Researcher: The target is a bacterial UPF0033 domain-containing protein.

Target sequence: MRESIVTATLDTSGKCCPMPIVETGRAIKALAQGEILEIIATDKGTQKDIPSWCERTGQTLLSMTEENGVFHYHVRKDR

Starting nanobody, numbered sequentially along the chain: QVQLQESGGGLVQAGGSLRLSCAASGSTSRINLMGWYRQAPGKEREQVAGIISDGRTDYADSVKGRFTISRDNDTVYLQMNSLKPEDTAVYYCAAREKEILRGPDVPAYWGQGTQVTVSS

Modelled complex:
């Protein structure tokens, strides 16, 4: 199975709580059901906040990776 | 700057087939993702299929094995086979540029939509 297509990439690098979550929520609202948002972040707090936000809002966290202090999340809009 | 025009919708019996077309015109050089979306009355718009410039495709689970997306330059097609009444919707073509967004606005170009009605 090949990787799913990313619909849009949102770069929140350099932004701190609550801005990465606020921007993720706005971007997800702009997507259609089934579309995938990639989020790039540098705030360590997103490692907890993004999964928690997905659970609360009914979105699906497809992956969460980190390299050199830069975090990448893939979230599919399900709700 | 980019205009999308859908065609090929119509009324068809369950089990039948339709082929949708979407022609993009204007400033199309930055378009990476093109796709088909649908919206039934009272429901949210959902992605049906997408195709990116490197040829990768993706499909909603509800249409896998029945629908095929393809692309020829700035025109995308959706071959819809084994149609079911639940496929009834307005189908929209959309196009998105490849870019890294610095804010939460997620731009896209949308067509006007084409009605697909599947009778039982």
């Amino acid at each position: 199975m090949r990787e799913s297509i990313v619909t849009a990439t949102l770069d929140t690098s350099g932004k701190c709580c609550p801005m990465p979550i606020v921007e993720t929520g706005r971007a997800i609202k702009a997507l259609a059901q089934g579309e995938i948002l990639e989020i790039i972040a540098t705030d360590k707090g997103t490692q907890k906040d993004i999964p928690s936000w997905c659970e609360r809002t009914g979105q699906t966290l497809l992956s969460m990776t980190e390299e050199n202090g830069v975090f990448h999340y893939h979230v599919r809009k399900d709700r | 700057q980019v205009q999308l025009q859908e065609s090929g919708g119509g009324l068809v019996q369950a089990g039948g087939s339709l082929r949708l077309s979407c022609a993009a015109s204007g400033s199309t050089s930055r378009i990476n993702l093109m796709g088909w979306y649908r919206q039934a009355p009272g429901k949210e718009r959902e992605q049906v299929a997408g195709i990116i410039s490197d040829g990768r495709t993706d499909y909603a689970d509800s249409v896998k094995g029945r629908f095929t997306i393809s692309r020829d330059n700035d025109t995308v097609y959706l071959q819809m086979n084994s149609l079911k009444p639940e496929d009834t919707a307005v189908y929209y073509c959309a196009a998105r540029e490849k870019e890294i967004l610095r804010g939460p606005d997620v731009p896209a170009y949308w067509g006007q939509g084409t009605q697909v009605t599947v009778s039982s």

Modeller: All structures and binding effects discussed here are predicted by computation rather than measured.

Researcher: What does Arg96Thr, in the binder's CDR3, do?

Modeller: This mutant ranks far lower than the starting design. Arg96 rests against target Thr7 and forms a salt bridge with target Glu35. With threonine, the binder cannot be placed reliably on the target, plausibly because a short, neutral side chain cannot replace that charge pair.

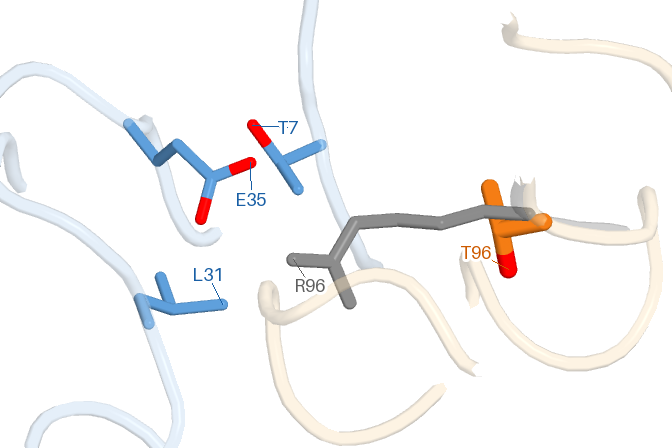
Arg96Thr is overlaid on the earlier pose, with the old side chain in gray, the new one in orange and target Thr7, Leu31 and Glu35 in blue. Dashes in these pictures mark polar contacts in a single prediction; only those that persist from model to model count as bonds in the text.

Researcher: How about Ile52Asp, in CDR2?

Modeller: Predicted affinity is essentially unchanged, so the parent sequence stays. Ile52 lies against target Ile5, which aspartate only grazes. Meanwhile, binder Asp58 gains contact with target Ser4, and binder Arg56 loses its contact with the similarly charged target Arg2. These changes may offset one another.

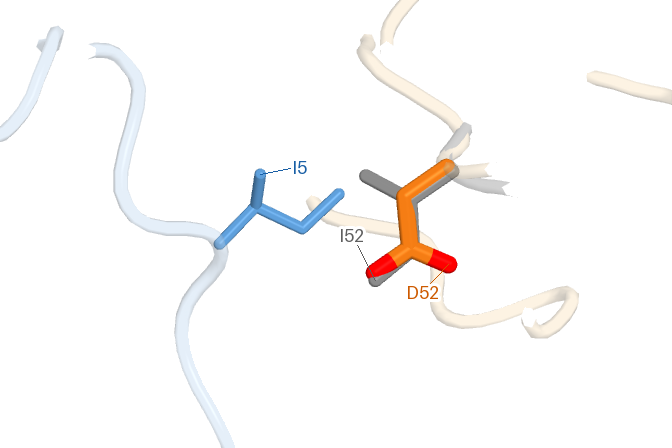
Ile52Asp is shown beside target Ile5.

Researcher: What happens with Arg96Lys?

Modeller: Predicted binding is much weaker. Lysine keeps the positive charge, yet no dependable complex emerges. Charge alone therefore seems insufficient: meeting target Thr7 and Glu35 may require arginine's longer reach and its flat guanidinium group, which can donate several hydrogen bonds.

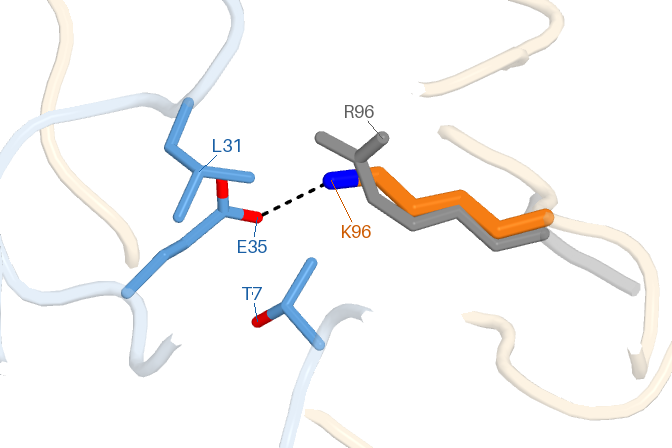
Arg96Lys appears with target Thr7, Leu31 and Glu35.

Researcher: And the same exchange in CDR2, Arg56Lys?

Modeller: This mutant is predicted to bind more tightly, and it becomes the parent sequence. Arg56 sits against target Arg2, bringing positive charges together. Lysine instead hydrogen-bonds to the backbone of target Glu3 and lies along Glu3 and Ile5. Relief of the repulsion may explain the gain, which comes even though binder Leu101 loses some packing against target Thr9.

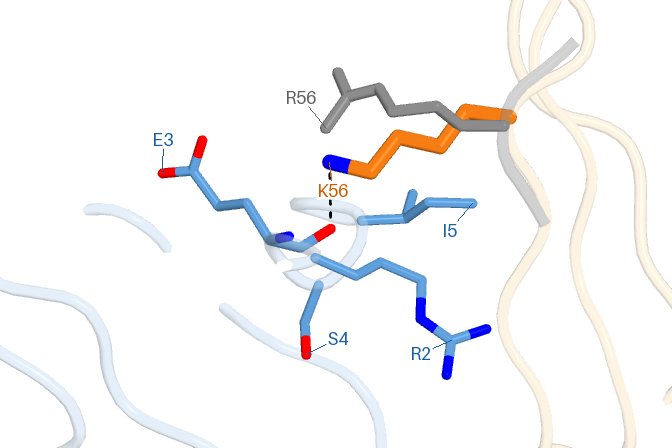
Arg56Lys is shown with target Arg2, Glu3, Ser4 and Ile5.

Researcher: How does Val106Ser, in CDR3, compare with that new parent?

Modeller: It is strongly disfavored by the calculation. Valine covers Ala27 and Ala30 on a target helix, whereas the serine mutant has no trustworthy bound arrangement. Alanine side chains offer no hydrogen-bonding partner, so a smaller, polar residue probably gives up hydrophobic contact for nothing in return.

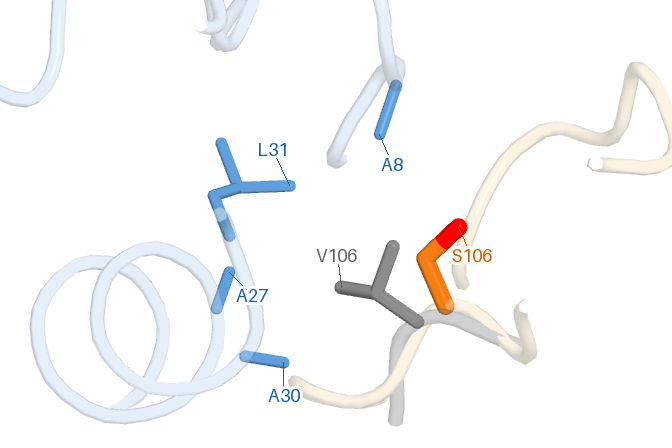
Val106Ser is drawn with target Ala8, Ala27, Ala30 and Leu31.

Researcher: What about Leu101Gly, in the same loop?

Modeller: Predicted affinity is far lower. Leu101 makes backbone-to-backbone hydrogen bonds with Thr9 and Asp11 on a target strand, while its side chain meets target Leu10. The mutant's position on the target is uncertain. Glycine could in principle make the same bonds, so I infer that leucine's side chain and more restricted backbone help hold the pairing in place.

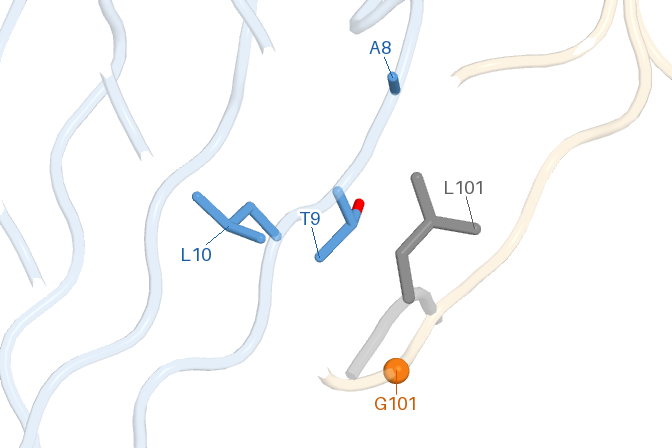
Leu101Gly appears alongside target Ala8, Thr9 and Leu10.

Researcher: What does Arg96Thr do now that the binder carries Lys56?

Modeller: It again ranks far lower. The arginine that reaches target Thr7 and Glu35 is gone, and the model cannot settle on a complex. The gain in CDR2 evidently does not compensate for this loss in CDR3.

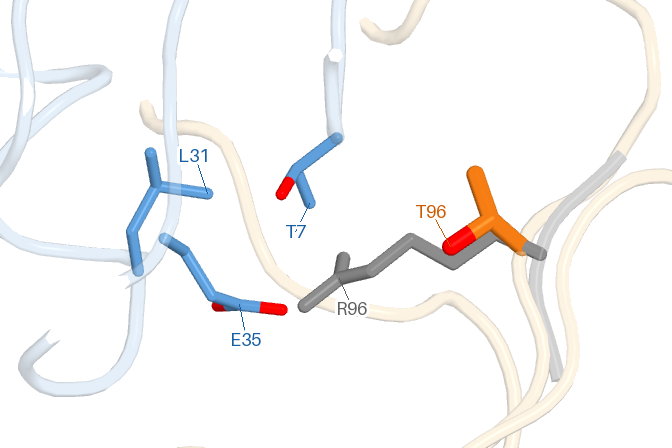
Arg96Thr is superimposed on the parent's pose near target Thr7, Leu31 and Glu35.

Researcher: How does Ile52Trp fare?

Modeller: The mutant is predicted to bind much more weakly. Tryptophan still contacts target Ile5, but binder Leu33 loses its contact with that residue, and binder Lys56 no longer rests against target Glu3 or Ile5. The large ring seems to crowd out its neighbors. Since aspartate is tolerated here in the starting design, excess bulk looks more costly than polarity.

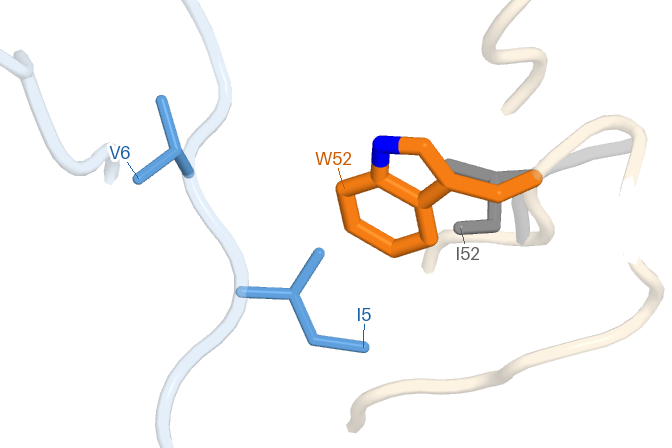
Ile52Trp is shown next to target Ile5.

Researcher: What is the effect of Leu33Phe, in CDR1?

Modeller: It ranks lower than the parent sequence. Leucine spans target Ile5 and Thr7, while phenylalanine keeps only Ile5. Binder Leu101 regains its packing against target Thr9, but that is not enough. The flat ring probably fits this spot less well than leucine's branched tip.

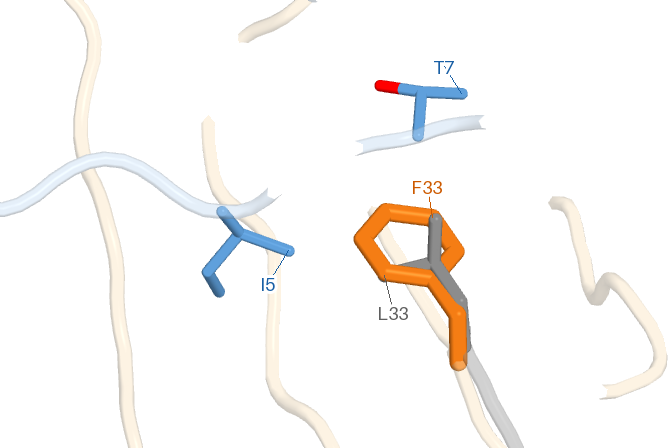
Leu33Phe is drawn with target Ile5 and Thr7.

Researcher: And Arg102Ile, in CDR3?

Modeller: Predicted binding is far weaker. In the parent sequence, Arg102 lies against target Asp11, forms a salt bridge with it, and hydrogen-bonds to the backbone of target Asp11 and Ser13. Isoleucine retains only the hydrogen bond from its own backbone to target Lys15. It removes a positive charge near that lysine, and binder Leu101 picks up packing against target Thr9, but losing arginine's polar network apparently outweighs both.

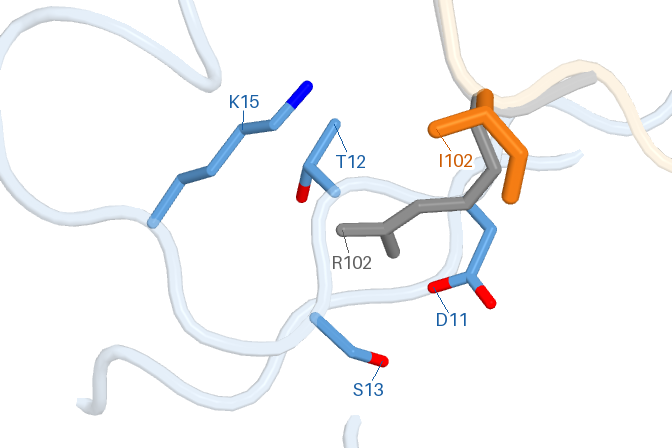
Arg102Ile appears with target Asp11, Thr12, Ser13 and Lys15.

Researcher: What does the charge reversal Lys56Glu do?

Modeller: It ranks about level with the parent sequence, so Lys56 is kept. Glutamate loses the hydrogen bond to the backbone of target Glu3 and only brushes Glu3 and Ile5. Lysine's particular contacts thus seem dispensable, and its earlier advantage may come mostly from removing the arginine beside target Arg2.

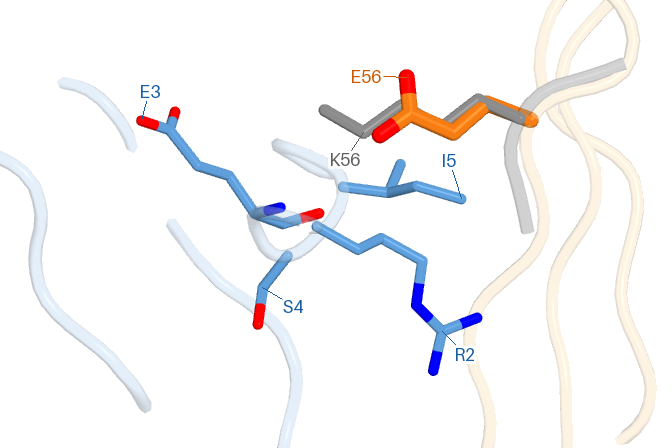
Lys56Glu is shown with target Arg2, Glu3, Ser4 and Ile5.

Researcher: How about Arg96Asn?

Modeller: The calculation strongly disfavors it and gives no reliable bound structure. Asparagine can form hydrogen bonds, but it is uncharged and probably too short to span target Thr7 and Glu35. Together with threonine and lysine, it suggests that this position needs both arginine's charge and its shape.

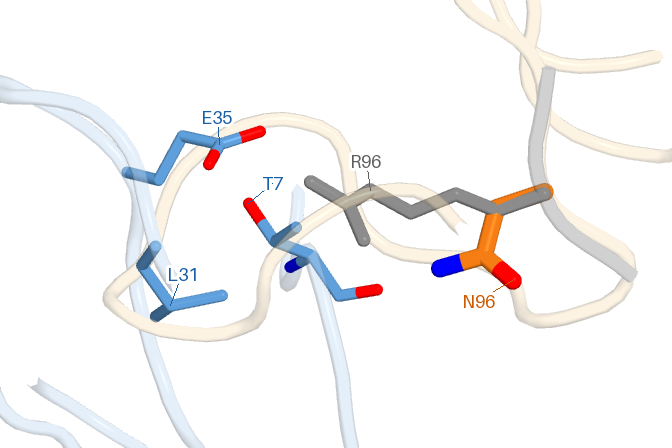
Arg96Asn is laid over the parent's pose beside target Thr7, Leu31 and Glu35.

Researcher: What happens with Pro104Gly, in CDR3?

Modeller: Predicted affinity is much lower. Proline nestles against Glu23, Arg26 and Ala27 on the target helix, which glycine hardly reaches. The backbone of binder Gly103 gains a hydrogen bond to target Arg26, but binder Arg102 loses its hydrogen bonds to target Lys15 and the Asp11 backbone. Binder Lys56 also loses packing against target Glu3. Proline's ring likely both supplies contact surface and shapes the loop.

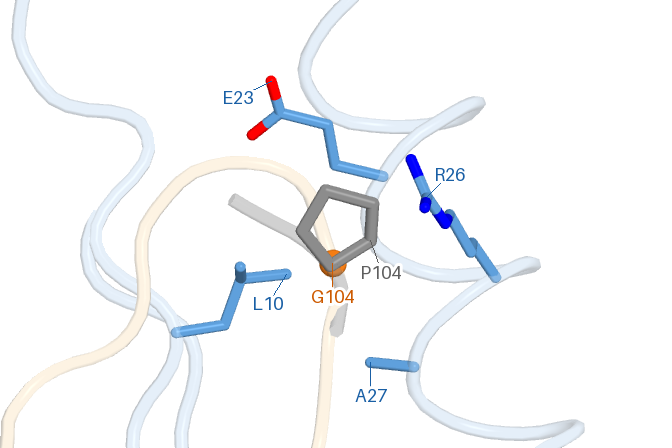
Pro104Gly is drawn with target Leu10, Glu23, Arg26 and Ala27.

Researcher: And Pro104Phe?

Modeller: That substitution also ranks far lower. Phenylalanine contacts target Glu23 and Arg26 but misses Ala27, and binder Arg102 loses the same hydrogen bonds as with glycine. A tiny residue and a large one disturb the same neighbor, which supports the idea that proline's constrained backbone organizes this stretch.

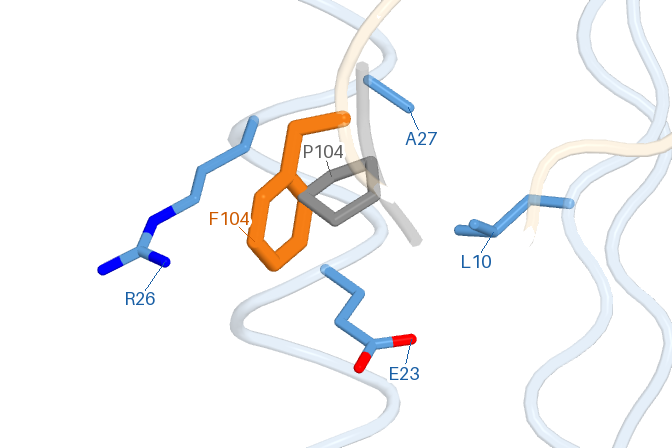
Pro104Phe appears alongside target Leu10, Glu23, Arg26 and Ala27.

Researcher: What does Leu33Asp do in CDR1?

Modeller: It is predicted to bind far more weakly. With aspartate replacing the leucine that covers target Ile5 and Thr7, no convincing placement of the binder is found. A likely reason is the cost of burying a negative charge against a largely nonpolar patch.

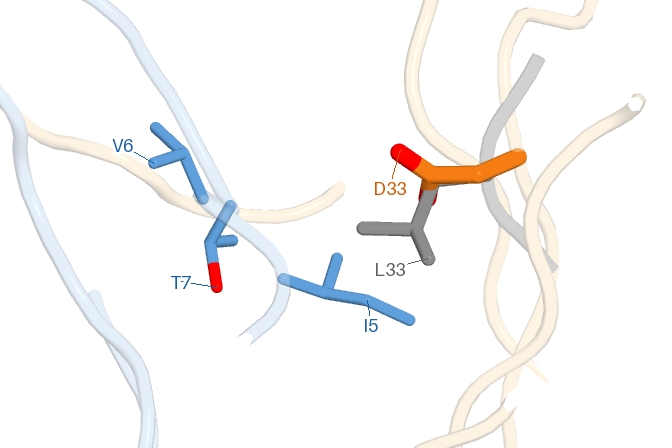
Leu33Asp is overlaid on the parent's pose with target Ile5, Val6 and Thr7.

Researcher: How does Ile51Phe, in CDR2, compare?

Modeller: This mutant ranks much lower. Ile51 has only marginal contact with target Ile5, yet phenylalanine leaves the binding mode unresolved. The contacts do not explain this, although the larger ring might disturb the nanobody's own packing beneath CDR2.

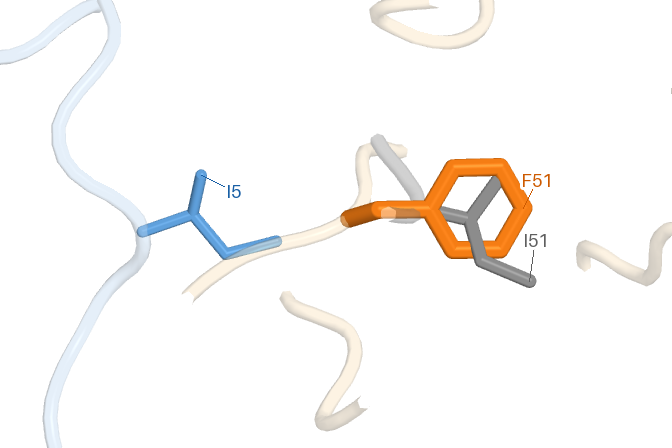
Ile51Phe is superimposed on the parent's pose near target Ile5.

Researcher: What about Leu33Ile?

Modeller: Predicted binding is weaker. Isoleucine keeps the contact with target Thr7 but loses Ile5, the reverse of phenylalanine. Farther away, binder Leu101 gains packing against target Thr9, while binder Arg102 loses its hydrogen bonds to the backbone of target Asp11 and Ser13, and its charge is no longer close to target Lys15. Leucine and isoleucine are the same size, so where the side chain branches appears to matter.

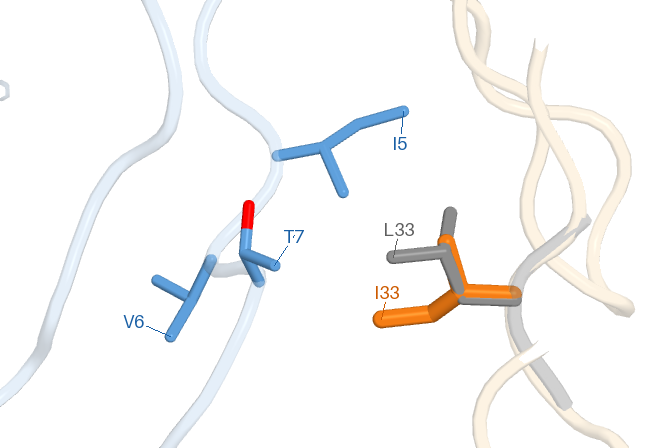
Leu33Ile is shown with target Ile5, Val6 and Thr7.

Researcher: What is the effect of Gly103His, in CDR3?

Modeller: Predicted affinity is higher, and this mutant becomes the parent sequence. Glycine only skims target Leu10 and Glu23, and histidine has just a glancing contact with Leu10, so direct contacts do not account for the gain. Replacing a flexible glycine might steady the loop between binder Arg102 and Pro104.

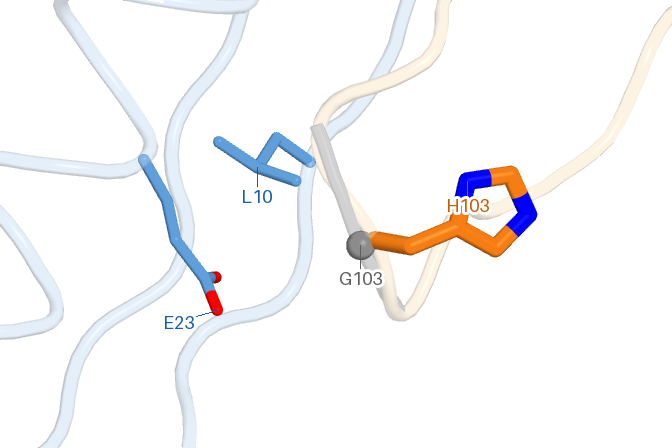
Gly103His is drawn with target Leu10 and Glu23.

Researcher: Which design is best overall?

Modeller: The one carrying Arg56Lys/Gly103His, which ranks far higher than the starting nanobody and has a confidently predicted interface.

Its sequence is: QVQLQESGGGLVQAGGSLRLSCAASGSTSRINLMGWYRQAPGKEREQVAGIISDGKTDYADSVKGRFTISRDNDTVYLQMNSLKPEDTAVYYCAAREKEILRHPDVPAYWGQGTQVTVSS

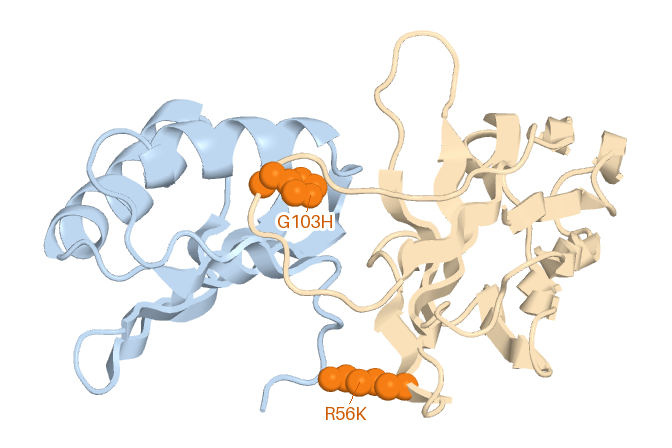
The whole final complex shows the target in pale blue and the binder in pale orange, with the Arg56Lys/Gly103His side chains as orange spheres.

Researcher: What does this target want from a binder?

Modeller: The predictions favor a CDR3 that engages both strand and helix. On the strand side, that means arginine at binder position 96 for target Glu35, leucine at 101 with its backbone paired to target Thr9 and Asp11, and arginine at 102 for target Asp11 and Ser13. On the helix side, it means compact nonpolar residues: Pro104 against target Glu23, Arg26 and Ala27, and Val106 against target Ala27, Ala30 and Leu31. Histidine is favored over glycine at 103, for reasons that remain unclear.

Around target Ile5 and Thr7, the calculation prefers leucine at binder position 33, a side chain of modest size at 52, and lysine over arginine at 56, where glutamate does about as well as lysine. The final model also has hydrogen bonds from framework Tyr37 to target Glu35 and from framework Glu44, Arg45 and Gln47 to target Gln33, plus a salt bridge from binder Asp105 to target Arg26, though no mutant tests their importance.

The predictions argue against replacing binder Arg96, even with lysine, giving up Arg102's polar contacts, or swapping out Leu101 or Pro104. They also disfavor small polar residues at binder positions 33 and 106, and bulky aromatic rings at 33, 51 and 52.